Engineer: The target is the DUF7273 domain-containing protein from Caudoviricetes.
Target sequence: MTREEIAYELVTCAIVAGRDFGHHEYARALRTQAEACLLGEGSIDDYLDLLESAEGNLTPTGITASHR
Starting nanobody, numbered straight along the chain: QVQLQESGGGLVMTGGSLRLSCAVSGRTRDYYQMAWFRQAPGKEREFVSGMIVGVDLTYSADSVKDRFTISRDKTKNTVYLQMNSLKPEDTAVYYCAAARPNTGPYPPRAEDYDYWGQGTQVTVSS

Folding the sequences together gives this model.
């Protein structure tokens, strides 16, 4: 994936985090990382790891996973 | 699968400093949220400080936010708790905990964390 593609997906995750899950600080942090990615900061592999984590954490089952 | 091991606890005088370390074993994708909790004798485990891995987002309990700082060294896969201006009321067993980021209440509760270390004792004397 290119930096532009990764940043687009990170912004998509940020929208989901804020609108669907109410995690506004996490949404803001994801947008900040997407901007840093586009500016050429940091490693592409680190942004790919972040994207994988964001996609995994923003599923509907994640919001009901409070467990004993 | 994630395993956690704390180190750096000990005895320190009031006003002193300690840095706790949490060595993390496992894949980064298996944990995205790290926290320190503490438990004093006869009390429930309480949240101290936490972070979401991969973003620049940390949070701390009000009682420690000006004195304690959580950080991570990704090259060593290690999370730290820098504790400054220590007080006798900071005496406790300190636990490192890990979970995927969750959509539950903020601040996170102890039951929201899946992986725990064994704990390290911090004792602050007068």
């Amino acid at each position: 994936m290119t930096r532009e593609e990764i940043a687009y997906e990170l912004v998509t995750c940020a929208i989901v985090a804020g609108r669907d899950f109410g995690h506004h600080e996490y949404a803001r942090a994801l947008r900040t990382q997407a901007e840093a990615c586009l500016l050429g900061e940091g490693s592409i592999d680190d942004y790919l790891d972040l994207l994988e984590s964001a996609e995994g954490n923003l599923t509907p089952t994640g919001i009901t996973a409070s467990h004993r | 699968q994630v395993q956690l091991q704390e180190s750096g606890g000990g005895l320190v005088m009031t006003g002193g400093s300690l840095r706790l370390s949490c060595a993390v074993s496992g894949r980064t994708r298996d944990y995205y949220q790290m926290a320190w909790f503490r438990q004093a004798p006869g009390k429930e485990r309480e949240f101290v400080s936490g972070m979401i891995v991969g973003v620049d987002l940390t949070y701390s309990a009000d009682s420690v936010k000006d004195r304690f700082t959580i950080s991570r060294d990704k090259t060593k896969n290690t999370v730290y708790l820098q504790m400054n201006s220590l007080k006798p009321e900071d005496t406790a067993v300190y636990y490192c905990a890990a979970a995927r980021p969750n959509t539950g209440p903020y601040p996170p509760r102890a039951e929201d964390y899946d992986y725990w270390g064994q704990g390290t004792q911090v004792t602050v004397s007068s």
The complexes and the verdicts on binding are both computed, not measured. The first round pairs two edits, G54W in CDR2 and T103W in CDR3. What do the old residues touch, and what happens?

Analyst: Binder G54 only grazes the target's Q33 and L50, and binder T103 brushes the target's N57. With both tryptophans in, predicted affinity falls, so the starting design remains the working design. The model doesn't settle on a reliable placement for the variant, so there are no new contacts to read. A likely reason is bulk: two large aromatic rings replace small residues that sit close to the target. The round can't say which one hurts more.

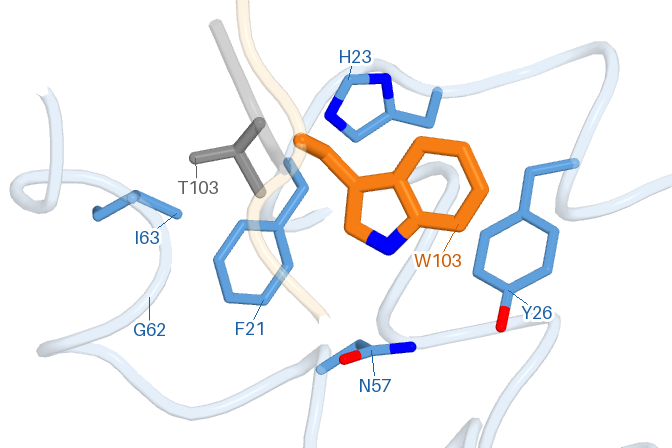
The edit T103W, with the old side chain in gray, the new one in orange and target residues including H23, Y26 and N57 in blue, laid onto the earlier design's pose. These views use one predicted model apiece and draw its polar contacts as dashes; some don't hold up in repeat predictions, and the text doesn't count them.

Engineer: Next, R29Y in CDR1 with D56G and L57M in CDR2. What are those three residues doing beforehand?

Analyst: Binder R29 packs against the target's E52 and forms a salt bridge with it. Binder L57 lies against the target's E25 and Y26, while binder D56 has no lasting contact. Computed binding goes down with the three edits together, and the working design is unchanged. The variant's interface is too uncertain to describe. Tyrosine has no positive charge to pair with E52, which may be part of the cost, but the other two edits can't be cleared.

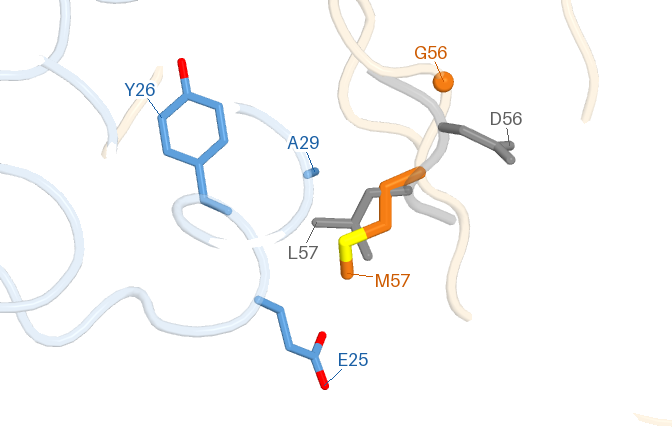
The edits L57M and D56G beside the target's E25, Y26 and A29, laid onto the earlier design's pose.

Engineer: Now Y32L in CDR1 and I52S in CDR2. Are both positions in contact?

Analyst: Yes. Binder Y32 packs on the target's S53 and N57, and binder I52 packs on the target's Y26. The pair is a step back: predicted affinity falls, and neither edit is kept. No dependable contacts can be given for L32 or S52. Serine is smaller and more polar than isoleucine, so weaker nonpolar packing against Y26 is a reasonable inference, though Y32L changes at the same time.

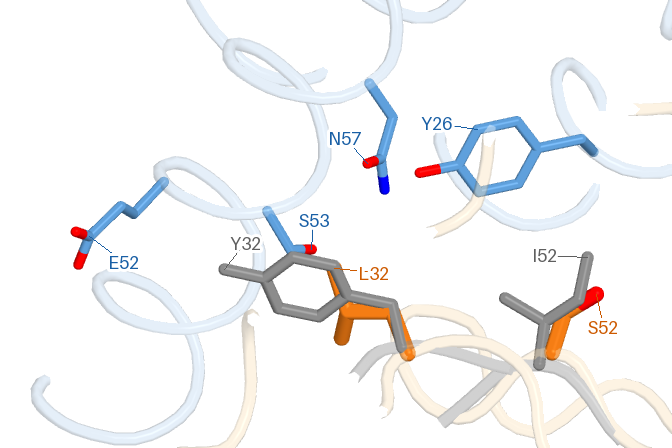
The edits Y32L and I52S, with the target's Y26, E52, S53 and N57, laid onto the earlier design's pose.

Engineer: Take position 32 alone, then: Y32A on the same working design. The tyrosine still packs on the target's S53 and N57. Does removing the ring matter?

Analyst: Computed binding stays level, and the working design keeps its tyrosine. The alanine variant has no trustworthy pose, so its contacts are unknown. The inference is modest: in this setting, the ring's packing seems to add little that the prediction rewards.

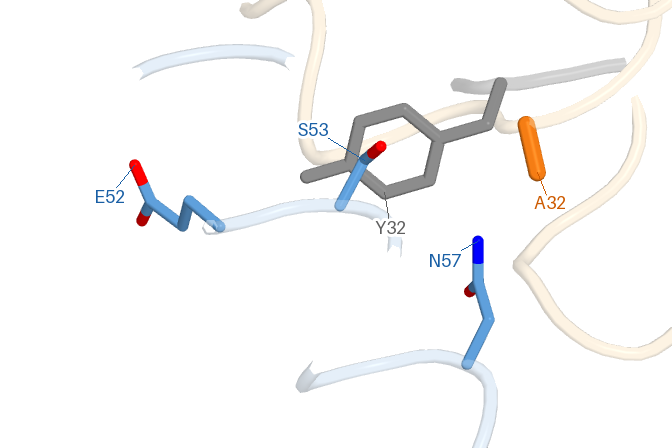
The edit Y32A near the target's E52, S53 and N57, laid onto the earlier design's pose.

Engineer: The next round has three edits: T28R and Q33N in CDR1, and P108T in CDR3. Do the old residues touch anything?

Analyst: None of the three has a steady contact with the target. Together, they bring a plain gain: predicted affinity rises, and all three edits enter the working design. Binder R28 now forms salt bridges with the target's D46 and D49, N33 lightly touches N57, and T108 remains out of contact. Elsewhere, binder L57 reaches A29, P101 packs on S53, and P105 packs on Y26. A positive charge facing two acidic residues is the clearest likely reason, but the edits aren't separated.

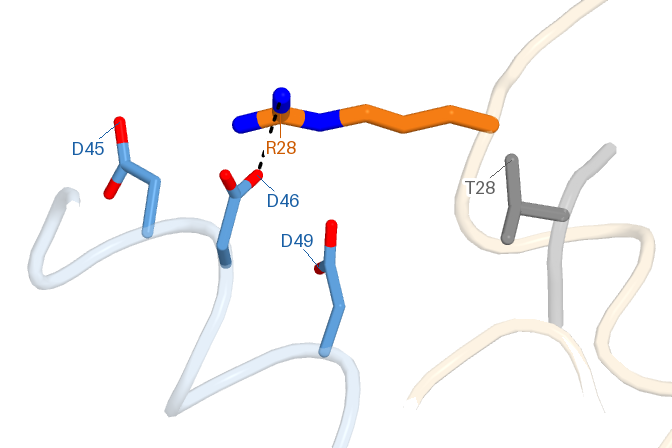
The edit T28R, with the target's D45, D46 and D49.

Engineer: On that new working design, consider P105N in CDR3. What does the proline contribute?

Analyst: Binder P105 packs on the target's H23 and Y26. With asparagine there, computed binding goes down, and P105 stays. The model gives no firm placement for N105. As this is a single edit, the loss belongs to it; a polar side chain probably suits the packing against Y26 less well than proline does.

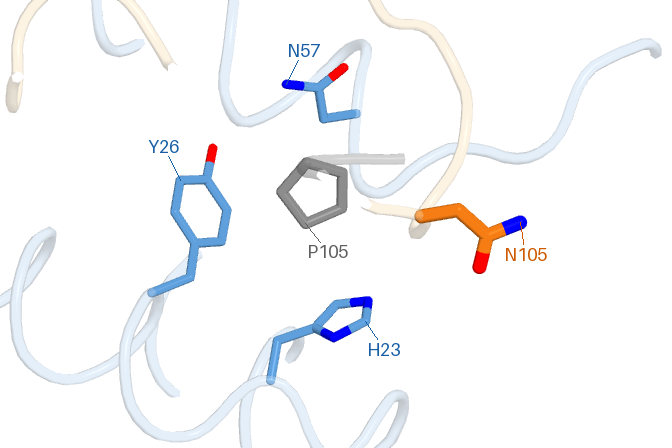
The edit P105N near the target's H23, Y26 and N57, laid onto the earlier design's pose.

Engineer: What about P101A, also in CDR3?

Analyst: Binder P101 packs on the target's S53, G56 and N57. Trimming it to alanine leaves predicted affinity about where it was, so the working design keeps proline. A101 makes only light contact with S53 and N57, and binder L57 loses its packing on A29. Those losses would suggest a penalty, yet none appears; the contacts don't explain why.

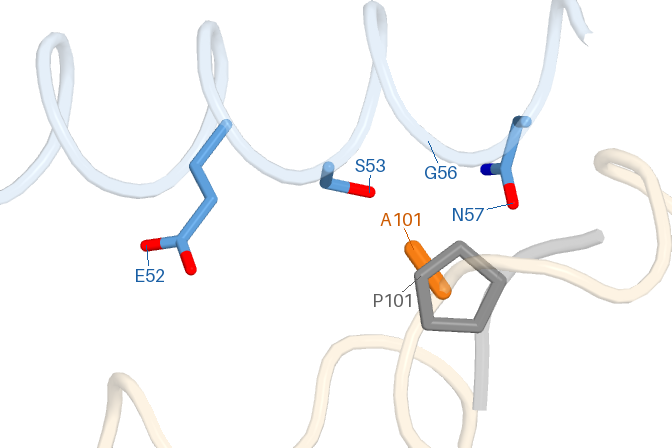
The edit P101A, with the target's E52, S53, G56 and N57.

Engineer: The next pair is G54R in CDR2 and N102Y in CDR3. Is N102 held by its side chain?

Analyst: The recorded bonds come from its backbone. Binder N102 shares a backbone-to-backbone hydrogen bond with the target's G56, and its backbone also bonds to N57 and T61. Binder G54 merely skims L50. Computed binding goes down sharply with both edits, and the working design stays put. Neither new residue has a reliable pose. Bulky side chains at these close-set positions may disturb the fit, but the round doesn't divide the blame.

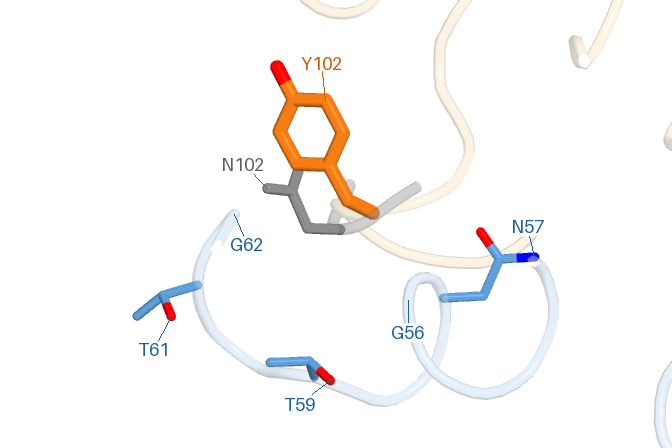
The edit N102Y, with the target's G56, N57, T59, T61 and G62.

Engineer: Then Y32L returns, this time with G54Q and G104N. What is at stake?

Analyst: In the present working design, binder Y32 hydrogen-bonds to the target's E52 and packs on E52 and S53. Binder G54 brushes L50, and G104 brushes N57. Predicted affinity falls, and all three edits are dropped. L32 keeps only the packing on S53; Q54 now packs on L50, and N104 lightly meets H23 and N57. Binder K74 loses its salt bridge with D46, and P101 loses its packing on S53. Leucine can't replace tyrosine's hydrogen bond, one possible cost among several.

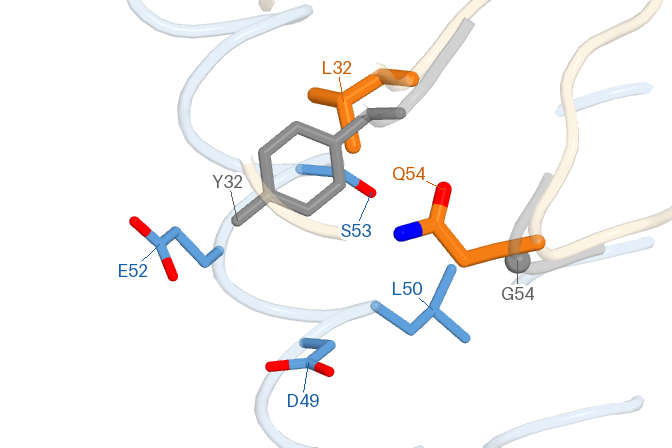
The edits Y32L and G54Q, with the target's D49, L50, E52 and S53.

Engineer: Y32A by itself again, now with R28, N33 and T108 in place. The tyrosine has that hydrogen bond to the target's E52 and packs on E52 and S53. Which way does it go?

Analyst: Predicted affinity rises, and A32 joins the working design. The alanine still packs on S53. Binder R28 gains a hydrogen bond to S53 but loses its salt bridge with D49, while the backbone of binder T103 picks up a hydrogen bond to N57. With bonds both won and lost, the contacts don't clearly account for the gain. Perhaps the smaller side chain lets its neighbors settle better, but that is tentative.

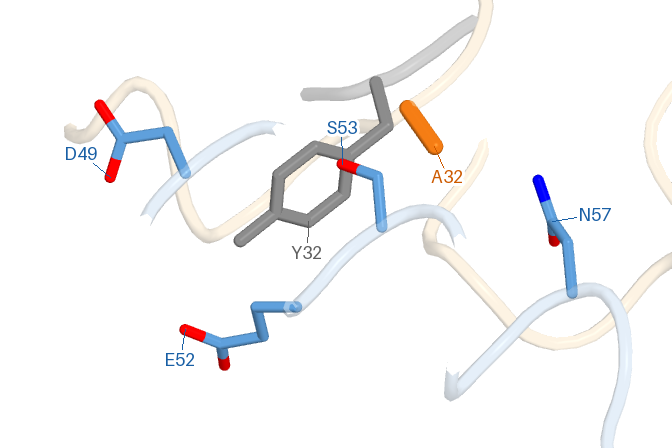
The edit Y32A, with the target's D49, E52, S53 and N57.

Engineer: From there, N102R and P105H, both in CDR3. What do they replace?

Analyst: Binder N102 has a backbone hydrogen bond to the target's N57, and binder P105 packs on H23 and Y26. The result is a large loss in computed binding, so both old residues remain. No confident contacts emerge for the replacements. A long, charged arginine may fit poorly where the backbone sits close to the target, and histidine is more polar than proline; the two effects can't be separated here.

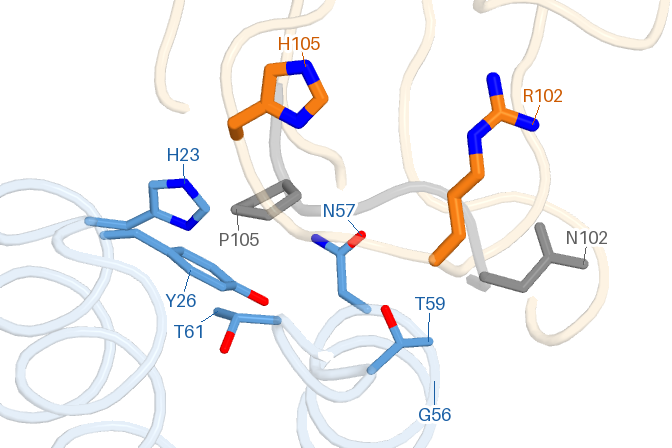
The edits N102R and P105H, with target residues including H23, Y26, G56 and N57.

Engineer: P101A comes back, now paired with T103N. What do the old residues hold?

Analyst: Binder P101 packs on the target's S53 and G56 and shares a backbone-to-backbone hydrogen bond with N57. The backbone of T103 also bonds to N57. Computed binding goes up, and the working design takes both edits. A101 keeps the packing on S53 and G56, and N103 keeps its backbone bond. Yet R28's hydrogen bond to S53, R29's packing on E52 and A32's packing on S53 all disappear. The contact list doesn't explain the improvement, or say which edit supplies it.

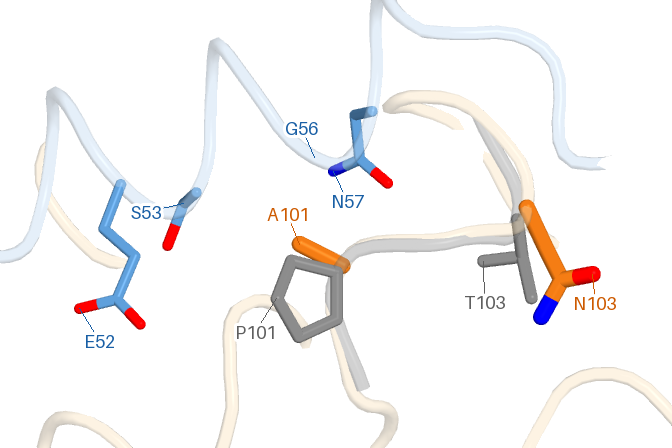
The edits P101A and T103N, with the target's E52, S53, G56 and N57.

Engineer: Next, R28S in CDR1 with A101M in CDR3. Before the change, binder R28 packs on the target's D49 and A101 on S53 and G56. Does methionine's extra reach help?

Analyst: It does add contact, but predicted affinity falls steeply and neither edit is kept. M101 packs on E52, S53 and G56, and S28 packs on and hydrogen-bonds to D49. Meanwhile the backbones of binder N102 and N103 lose their bonds to N57, and Y106 no longer packs on Y26. Methionine's size may push the loop out of place, though losing arginine's positive charge could also contribute.

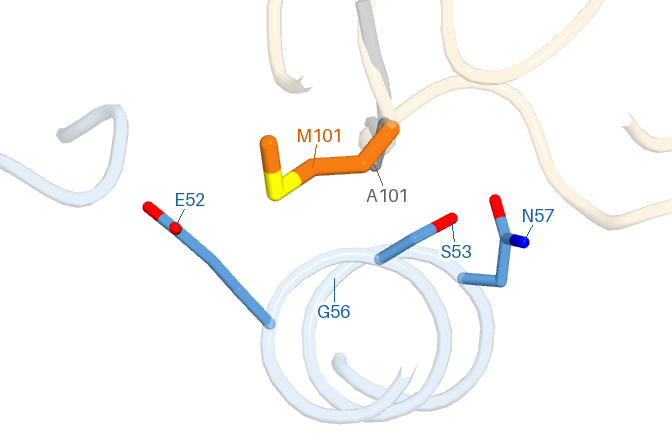
The edit A101M, with the target's E52, S53, G56 and N57.

Engineer: A101D alone, then. The alanine still packs on the target's S53 and G56.

Analyst: Computed binding goes down by a large margin, and A101 stays. D101 packs on S53 and even has a backbone-to-backbone hydrogen bond with N57, so the contacts don't show an obvious fault. A plausible reason is charge: aspartate brings a negative charge near the target's acidic E52.

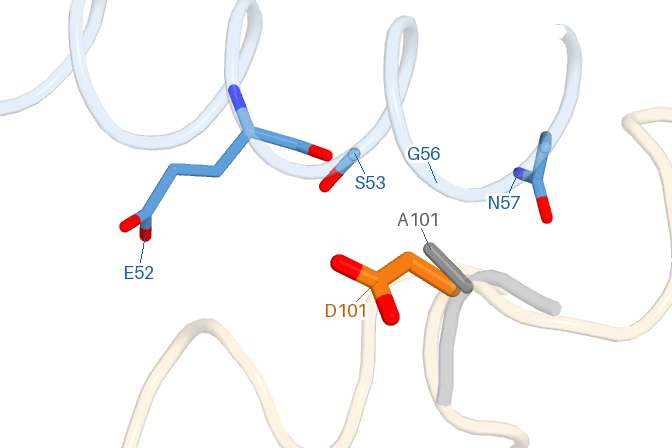
The edit A101D, with the target's E52, S53, G56 and N57.

Engineer: And A101H, against the same alanine contacts with S53 and G56?

Analyst: Another steep drop in predicted affinity; the working design holds on to alanine. H101 packs on G56 alone, and the backbones of binder N103 and G104 lose their hydrogen bonds to N57. The larger ring probably crowds this tight spot and shifts the loop.

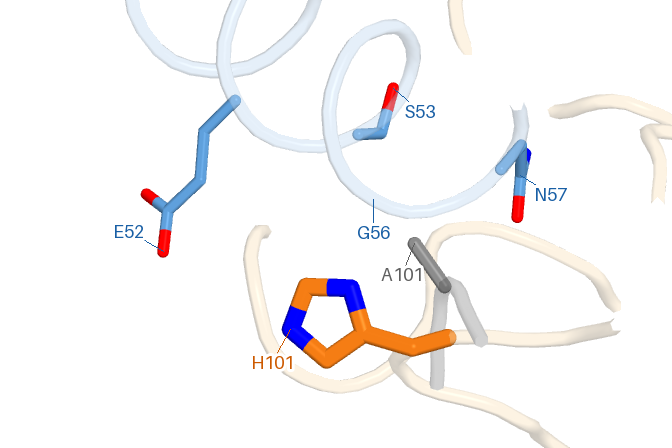
The edit A101H, with the target's E52, S53, G56 and N57.

Engineer: Now N102G and Y106E, both in CDR3. What do N102 and Y106 touch?

Analyst: The backbone of binder N102 bonds to the target's N57, and binder Y106 packs on H23 and Y26. Predicted affinity rises with the pair, and both edits are carried into the working design. G102 keeps the bond to N57 and adds a backbone-to-backbone one with G56. E106 packs on and hydrogen-bonds to H23, giving up Y26. Binder R28 and N33 gain hydrogen bonds to S53 and N57 respectively, and A32 packs on S53 again. Glycine's lack of a side chain may ease the close backbone approach, but Y106E shares the credit.

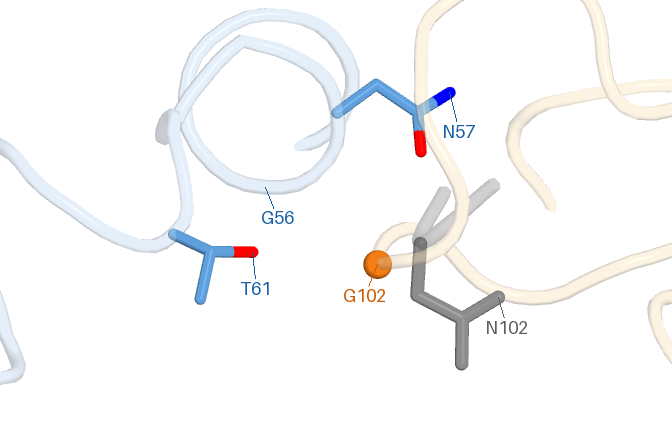
The edit N102G, with the target's G56, N57 and T61.

Engineer: Which design is best overall, and how does it compare with the start?

Analyst: The one from that last round, with a large predicted gain over the start.
Final design: QVQLQESGGGLVMTGGSLRLSCAVSGRRRDYANMAWFRQAPGKEREFVSGMIVGVDLTYSADSVKDRFTISRDKTKNTVYLQMNSLKPEDTAVYYCAAARAGNGPEPTRAEDYDYWGQGTQVTVSS

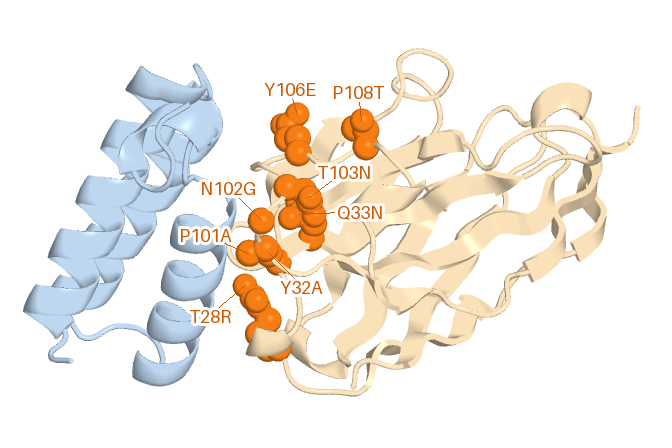
The whole final complex, with the target in pale blue, the binder in pale orange and the side chains that differ from the start as orange spheres.

Engineer: So what does this target want from a binder?

Analyst: The predictions favor positive charge facing the target's acidic helix residues. In the final model, binder R29 pairs with E52 and K74 with D46, while R28 packs on D49 and hydrogen-bonds to S53. Rounds that remove R28 or R29 lose, though always alongside other edits.

Around the target's Y26, they favor nonpolar side chains: I52, V55, L57 and P105 on the binder. P105N is the clearest warning, since it fails alone.

Where CDR3 runs along S53, G56 and N57, small is favored. At position 101, alanine does well, while aspartate and histidine each fail alone and methionine fails in a pair. At 102, glycine is in the best design, and tyrosine and arginine appear only in large losses. Backbone hydrogen bonds from 102, 103 and 104 to N57 are worth protecting.

At 32, alanine is level in one setting and better in another, so a large ring isn't needed. At 54, keep glycine for now: tryptophan, arginine and glutamine all appear in losing combinations, but none is tested alone. Finally, more contact isn't automatically better, as A101M shows.